The starting design is a nanobody (VHH) modelled against an APCDD1 domain-containing protein from a Deltaproteobacteria bacterium. All structures and binding effects described here are inferred by computation; none has been observed experimentally.

Target sequence: MNIRLAALIPFTFACGPKDAPVESAADSDAAPAALTGAELAGRWASGGCEAYDDGQGGKSYLTRDFTLTADTWTLDLGIFGDEACSYALFTVEITGPYTLGGLSQIVPGATEGDFAFGTIVWTAKDQGLADTFTGAGCGANAWEVDVPQDVSATGCIGVAHPIAECPTDHDVVALSNGQLFFGERITNMCEVDGRPKALGPFGLDPR

Starting nanobody: DVQLQASGGGSVQAGGSLRLSCVASQNLSKMLYLGWYRQVPGSQRERVALILLVFRNVAGSVEGRFTISRDNAKNSIYLQMNNLKPEDSAVYYCRARGTTDYWGQGTQVTVSS

Here is the predicted structure of the unmutated complex.
Amino acid sequence: MNIRLAALIPFTFACGPKDAPVESAADSDAAPAALTGAELAGRWASGGCEAYDDGQGGKSYLTRDFTLTADTWTLDLGIFGDEACSYALFTVEITGPYTLGGLSQIVPGATEGDFAFGTIVWTAKDQGLADTFTGAGCGANAWEVDVPQDVSATGCIGVAHPIAECPTDHDVVALSNGQLFFGERITNMCEVDGRPKALGPFGLDPR
Amino acid sequence: DVQLQASGGGSVQAGGSLRLSCVASQNLSKMLYLGWYRQVPGSQRERVALILLVFRNVAGSVEGRFTISRDNAKNSIYLQMNNLKPEDSAVYYCRARGTTDYWGQGTQVTVSS
């Protein structure tokens, strides 16, 4: 089983306690049209430290910062060792084009989106991880803390796939209550039939 | 200050299975990575498997055969080794890293043809 970096969300099926809205397509408006790139253009970022639980004793702590144009995306992803998102382990920058399709037939109020991987760049923030990435043969060079490495061709440790093996992240997007939501990441989104069947647990705030 | 005790090694015929255990003297939930490494005499210690947060990875040479897991309630890390081959013979070391690296003393695995 390969875990994709773009997923970064553990495969836990169940949401935690009902303290965060998973989705709210409750729809004060009848908005039958799919979203457009113009509607998504802008910067969208996590409201705080996002914690994900894998149901197997592991937790992931991250922040997401998307910059969207009408047809391109950049994700700046922070991955942390603590629930306050204060001890950085590594960061990820992904850039590429995207296209929007029609309304999802499965996720109410969501628009299908295909987010292509153009480049994937990692920066180690922890010396132990830098050494691990070097030993794993990620990128082209020995790793140093704070020195970016392009992992597009190699992937890294099964967290990022080589772009040639997973060129596109098949997702859904929705705007709800002023926040941008992507799909939950529990299926193989490298494949069209792995497109999410629900929105993720955290919305992104406009910046 | 964290003590790691590795166990579960032994001799087994090719095709067999072993399960290695590594018990920590303190809670592992604060560790940034957990792993299993192996070493044959005259070679450098090599990574076999790791857990980084929610991510799990095994080396290509053992993919499909070895599985790493953790049990926080027991302060333990496990390596399930299936379909063992003679080239898997080595001393296996567990690792836990927070701000400092901690290593177990190793457990010998010997796979006979």

Numbering runs sequentially along each chain, not by an antibody scheme. The nanobody sits mainly on its CDR2, whose Leu52, Leu53, Val54 and Phe55 form a hydrophobic stretch against the target, followed by Arg56 and Asn57. From CDR1, Leu32 rests on target Tyr87 and Leu89, while Tyr33 meets a helix at target Gly128 and Leu129. Arg97 of CDR3 also touches that helix, and framework Asn72 hydrogen-bonds to the backbone of target Gly57. Each mutant is compared with the reference, the best design so far.

## Mutant 1: R56M

Binder Arg56 forms a salt bridge with target Asp54. Replacing it with methionine is predicted to be very harmful, and the complex no longer has a reliable pose. Methionine is long and flexible like arginine but uncharged, which suggests that the charge matters.

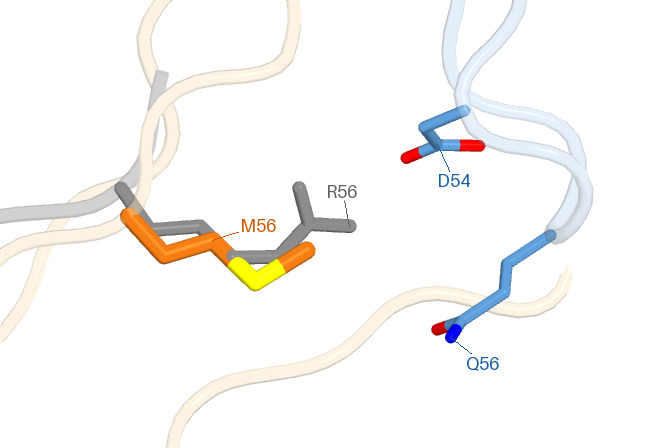
R56M near target Asp54 and Gln56, with the old side chain in gray, the new one in orange and target residues in blue. Dashes in these pictures mark polar contacts in a single prediction; the description keeps to bonds found in a majority of the models.

## Mutant 2: L52T

Leu52 of CDR2 lies against target Leu129. With threonine here, predicted affinity is much lower. The nanobody cannot be placed with confidence, so there are no new contacts to read, but a shorter, more polar side chain probably covers the target's leucine poorly.

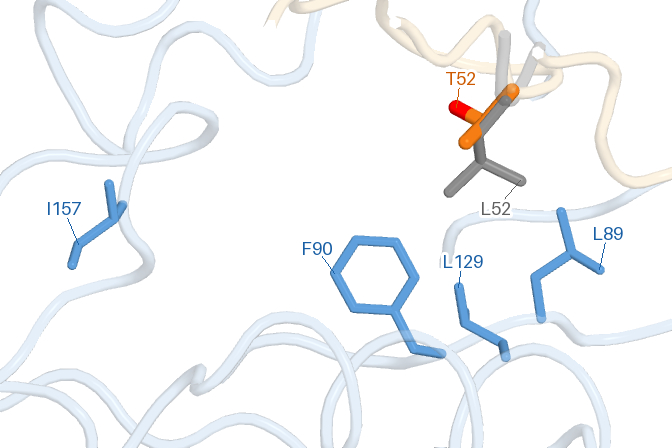
L52T with target Leu89, Phe90, Leu129 and Ile157.

## Mutant 3: Y33N

Binder Tyr33 leans on target Gly128 and Leu129 and hydrogen-bonds to their backbone. Asparagine is predicted to be very harmful, leaving the binding mode unresolved. It can form hydrogen bonds too, but likely lacks the reach and broad surface of the aromatic ring.

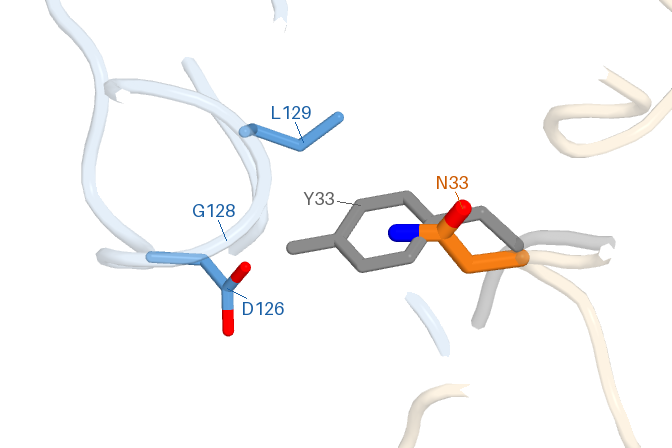
Y33N beside target Asp126, Gly128 and Leu129.

## Mutant 4: Y33Q/R56M

Glutamine replaces the binder tyrosine on the Gly128 helix, and methionine replaces the arginine paired with target Asp54. Predicted affinity is far lower, and no dependable pose emerges. R56M does this alone, so we learn little about glutamine except that it does not rescue the loss.

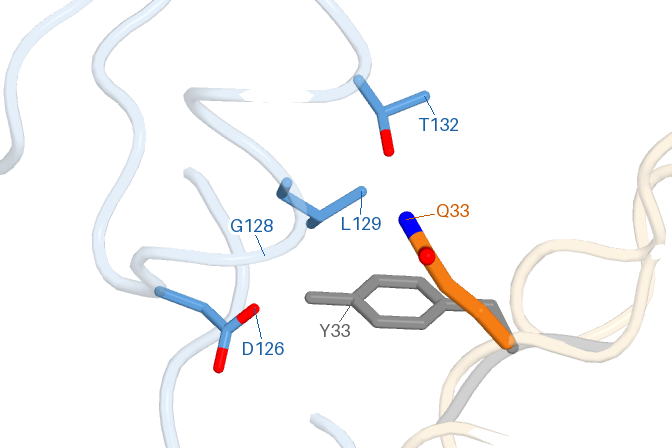
Y33Q, with the mutant laid onto the earlier design's pose, near target Asp126, Gly128, Leu129 and Thr132.

## Mutant 5: L32V/N57D

Binder Leu32 touches target Tyr87 and Leu89, while binder Asn57 rests on target Ile157 and hydrogen-bonds to its backbone. The double mutation is predicted to be helpful and becomes the reference.

Val32 keeps target Leu89 and exchanges Tyr87 for Gly81, with binder Thr99 now covering Tyr87. Asp57 stays against target Ile157 but loses the hydrogen bond, as fits a carboxylate with no hydrogen to donate. The smaller valine may let the loops settle better, though neither mutation can be credited separately.

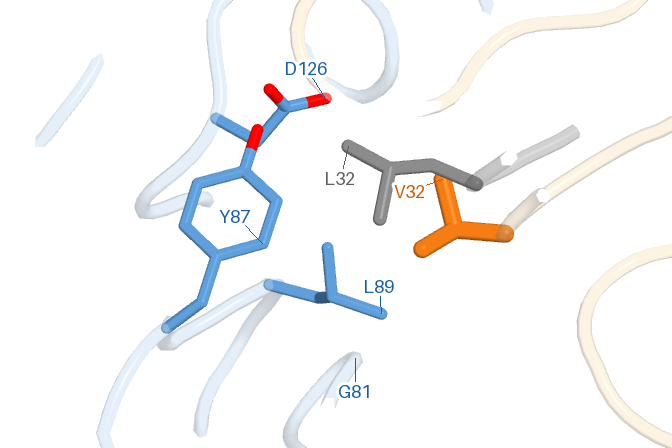
L32V among target Gly81, Tyr87, Leu89 and Asp126.

## Mutant 6: L53I/R95E

In the reference, Leu53 sits against target Ser60 and Leu89, and Arg95 of CDR3 only grazes target Gly128 and Thr132. Together these mutations give a much lower predicted affinity.

The nanobody shifts. Ile53 trades target Leu89 for Ile79, and Glu95 makes no lasting contact. Some packing appears elsewhere, including binder Leu52 on target Phe90, but binder Val54 leaves target Lys59 and Ser60, and the Arg56 salt bridge breaks. Either isoleucine's different branching or the charge reversal could be responsible.

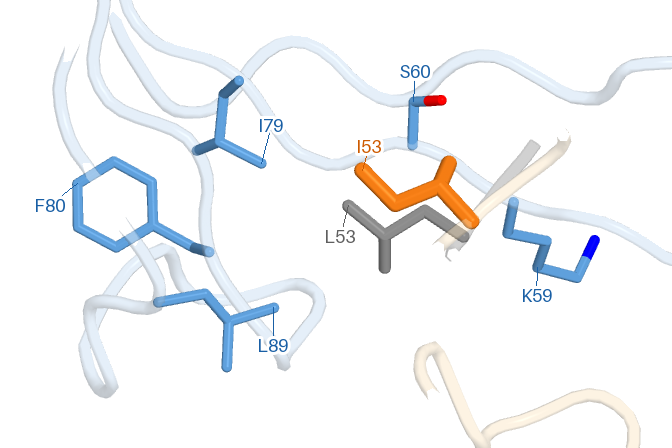
L53I with target Lys59, Ser60, Ile79, Phe80 and Leu89.

## Mutant 7: R56Y

Here tyrosine replaces the binder arginine that pairs with target Asp54. The mutation is predicted to be harmful. Tyr56 merely brushes target Asp54 and Gln56, binder Val32 leaves target Gly81, and framework Arg70 loses a hydrogen bond to the backbone of target Gly57. A neutral ring, even with a hydroxyl, seems a poor substitute for the ion pair.

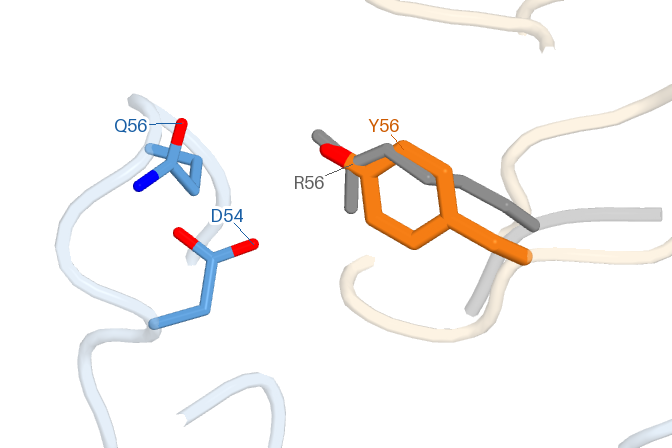
R56Y next to target Asp54 and Gln56.

## Mutant 8: R97Y

Binder Arg97 touches target Gly128 and, in the current reference, forms a salt bridge with target Asp126. Predicted affinity is higher with tyrosine, and this mutant becomes the reference.

Tyr97 lies against both target residues, hydrogen-bonding to Asp126 and to the Gly128 backbone. Glycine leaves the main chain exposed, so a flat ring with a polar tip plausibly fits better than a flexible arginine. CDR2 also gains contacts: Leu52 reaches target Phe90, while Arg56 and Asp57 hydrogen-bond to the backbones of target Gln56 and Gly158, respectively. Binder Val32 lets go of target Gly81, and Thr99 of target Tyr87.

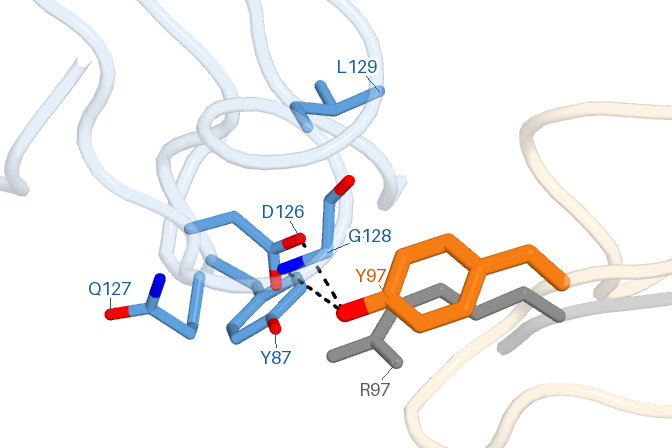
R97Y with target Tyr87, Asp126, Gln127, Gly128 and Leu129.

## Mutant 9: Y97T

Threonine takes the place of the binder tyrosine bonded to target Asp126 and Gly128. This is predicted to be very harmful. Thr97 hardly reaches either residue, and binder Asp57 comes away from target Gly158. The hydroxyl is still there, but probably on too short a side chain to be useful.

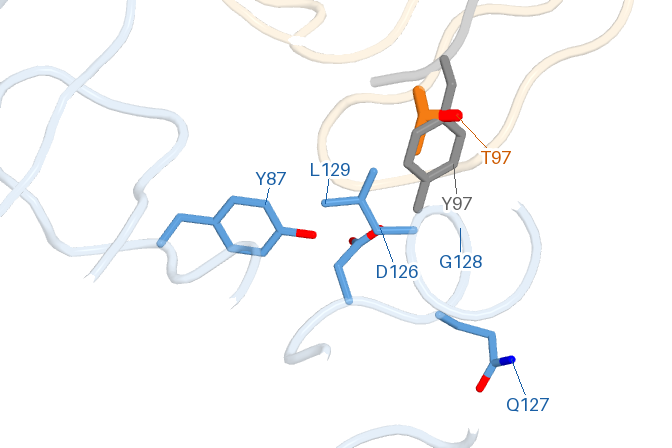
Y97T near target Tyr87, Asp126, Gln127, Gly128 and Leu129.

## Mutant 10: Y97S

The same tyrosine, with its packing and hydrogen bonds at target Asp126 and Gly128, now becomes serine. Predicted affinity is far below that of the reference. Ser97 has no persistent contact, and binder Arg56 and Asp57 lose their hydrogen bonds to the target backbone. As with threonine, the side chain appears unable to span the gap.

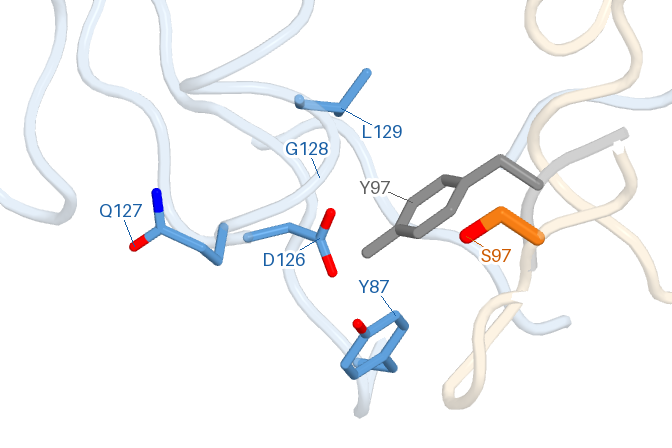
Y97S beside target Tyr87, Asp126, Gln127, Gly128 and Leu129.

## Mutant 11: R56T

Besides pairing with target Asp54, binder Arg56 now lies along target Gln56 and hydrogen-bonds to its backbone. Threonine gives a lower predicted affinity. Thr56 makes no stable contact, and binder Arg70 loses its bond to target Gly57, although binder Leu52 picks up target Ile157. Methionine, tyrosine and threonine differ widely in shape but are all neutral, which points to the positive charge as the common loss.

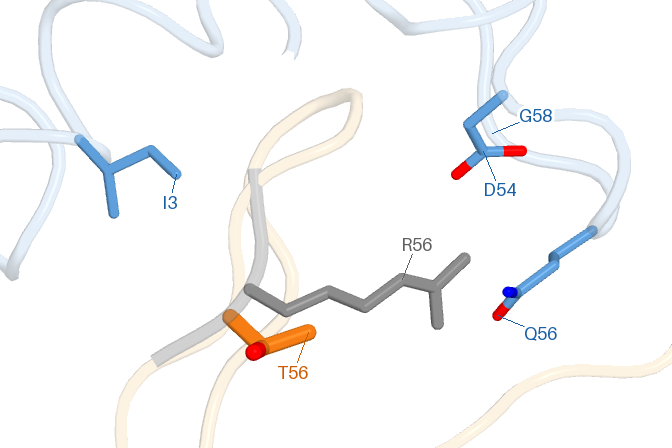
R56T with target Ile3, Asp54, Gln56 and Gly58.

## Mutant 12: R95P/Y97T

In this reference, binder Arg95 hydrogen-bonds to target Thr132, and Tyr97 holds target Asp126 and Gly128. Changing both is predicted to be very harmful.

Neither Pro95 nor Thr97 keeps hold of the target. Binder Tyr33 moves from target Thr132 to Gly128 and Leu129 and hydrogen-bonds to Asp126, evidently without compensating, while binder Asp57 loses its bond to target Gly158. Proline could distort the base of CDR3, but Y97T alone already carries a large penalty, so proline's share is unknown.

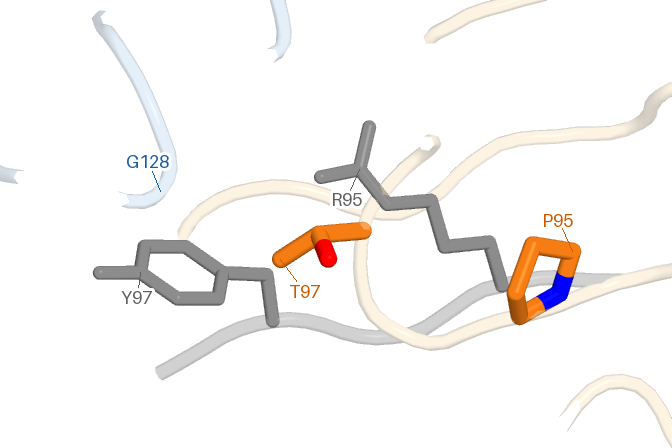
R95P/Y97T near target Gly128, with the old binder laid onto the new pose.

## Mutant 13: Y97F

This mutation removes only the hydroxyl from binder Tyr97, which engages target Asp126 and Gly128. Predicted affinity is much lower. Phe97 rests on target Gly128 and Leu129, but the hydrogen bonds at this position vanish, as does the one from binder Asp57 to target Gly158. Taken with serine and threonine, this suggests that tyrosine works by combining a polar tip with a ring that positions it.

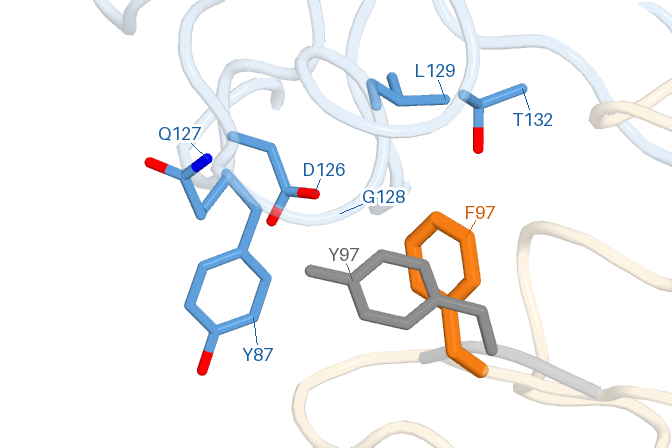
Y97F among target Tyr87, Asp126, Gln127, Gly128, Leu129 and Thr132.

## Mutant 14: L53Y

Binder Leu53 fits against target Ser60 and Leu89, both on strands. Tyrosine is predicted to be very harmful here, and the model finds no convincing placement for the nanobody. The larger, rigid ring may not fit where leucine does, though without a pose that remains conjecture.

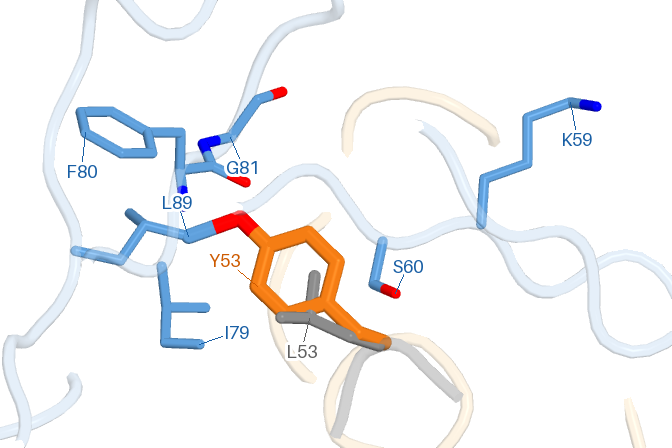
L53Y with target Lys59, Ser60, Ile79, Phe80, Gly81 and Leu89.

## Mutant 15: V54K

Binder Val54 nestles among target Pro10, Asp54, Gly58, Lys59 and Ser60. With lysine, predicted affinity is far lower.

Lys54 still touches target Asp54, Gly58 and Ser60, but forms no salt bridge and gives up Pro10 and Lys59. Binder Arg70 loses its bond to target Gly57, and new packing by binder Arg47 on target Ala136 and Leu52 on target Ile157 does not make up the difference. A long, charged side chain likely suits this snug site poorly, even with an aspartate nearby.

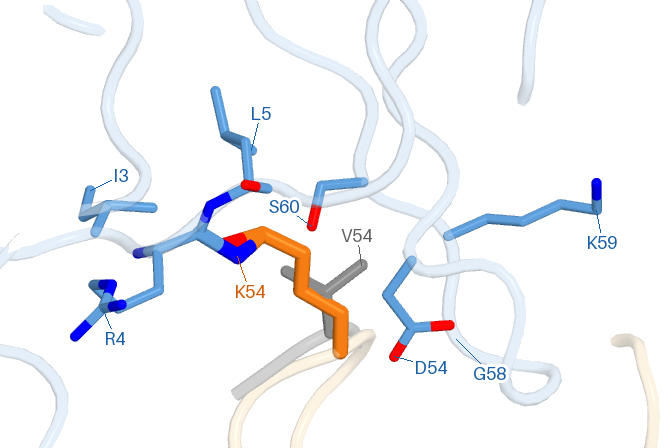
V54K with target Ile3, Arg4, Leu5, Asp54, Gly58, Lys59 and Ser60.

## Mutant 16: L50S

Leu50, at the start of CDR2, lies against target Ile157. Serine is predicted to be very helpful, and this mutant becomes the reference.

Ser50 itself scarcely touches the target. Instead, binder Leu52 takes up Ile157 and framework Asn72 packs against target Gly57, while binder Arg56 and Asp57 lose their hydrogen bonds to the target backbone. Removing bulk may let CDR2 seat more comfortably, but the contacts alone do not explain so large a gain.

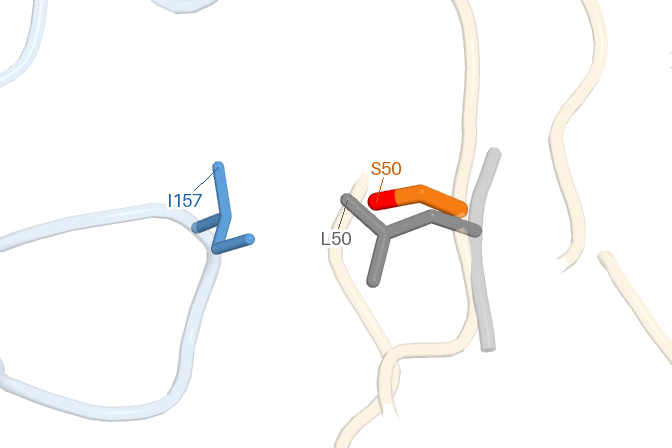
L50S beside target Ile157.

## The final design

The best design overall carries L32V/L50S/N57D/R97Y. Its predicted affinity is much higher than that of the starting nanobody, and its interface is modelled with confidence.

Final nanobody: DVQLQASGGGSVQAGGSLRLSCVASQNLSKMVYLGWYRQVPGSQRERVASILLVFRDVAGSVEGRFTISRDNAKNSIYLQMNNLKPEDSAVYYCRAYGTTDYWGQGTQVTVSS

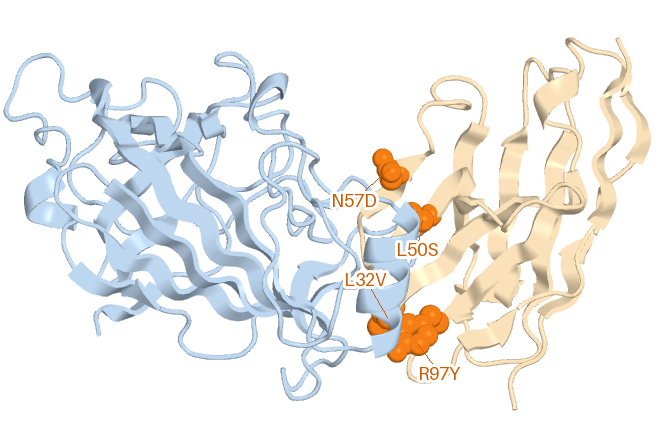
The whole final complex, with the target in pale blue, the binder in pale orange and side chains that differ from the start as orange spheres.

## What this target wants

The predictions favor a hydrophobic CDR2 core: Leu52 against target Phe90, Leu129 and Ile157, Leu53 against target Ser60 and Leu89, and compact Val54 against target Asp54, Gly58 and Lys59. Binder Phe55 adds packing on target Arg4 and Val159, though it is never varied. Beside this core, small Ser50 is preferred to leucine, and Val32 and Asp57 are supported as a pair.

On either side, the models favor specific polar partners: positively charged Arg56 for target Asp54, and Tyr97, with both ring and hydroxyl, for target Asp126 and Gly128. Binder Tyr33, which ends up against target Thr132, is worth keeping. Arg95 hydrogen-bonds to that same threonine, but its contribution is never isolated.

The predictions argue against neutral residues at binder position 56, short or purely hydrophobic ones at 97, small polar ones at 33 or 52, a bulky ring at 53 and lysine at 54.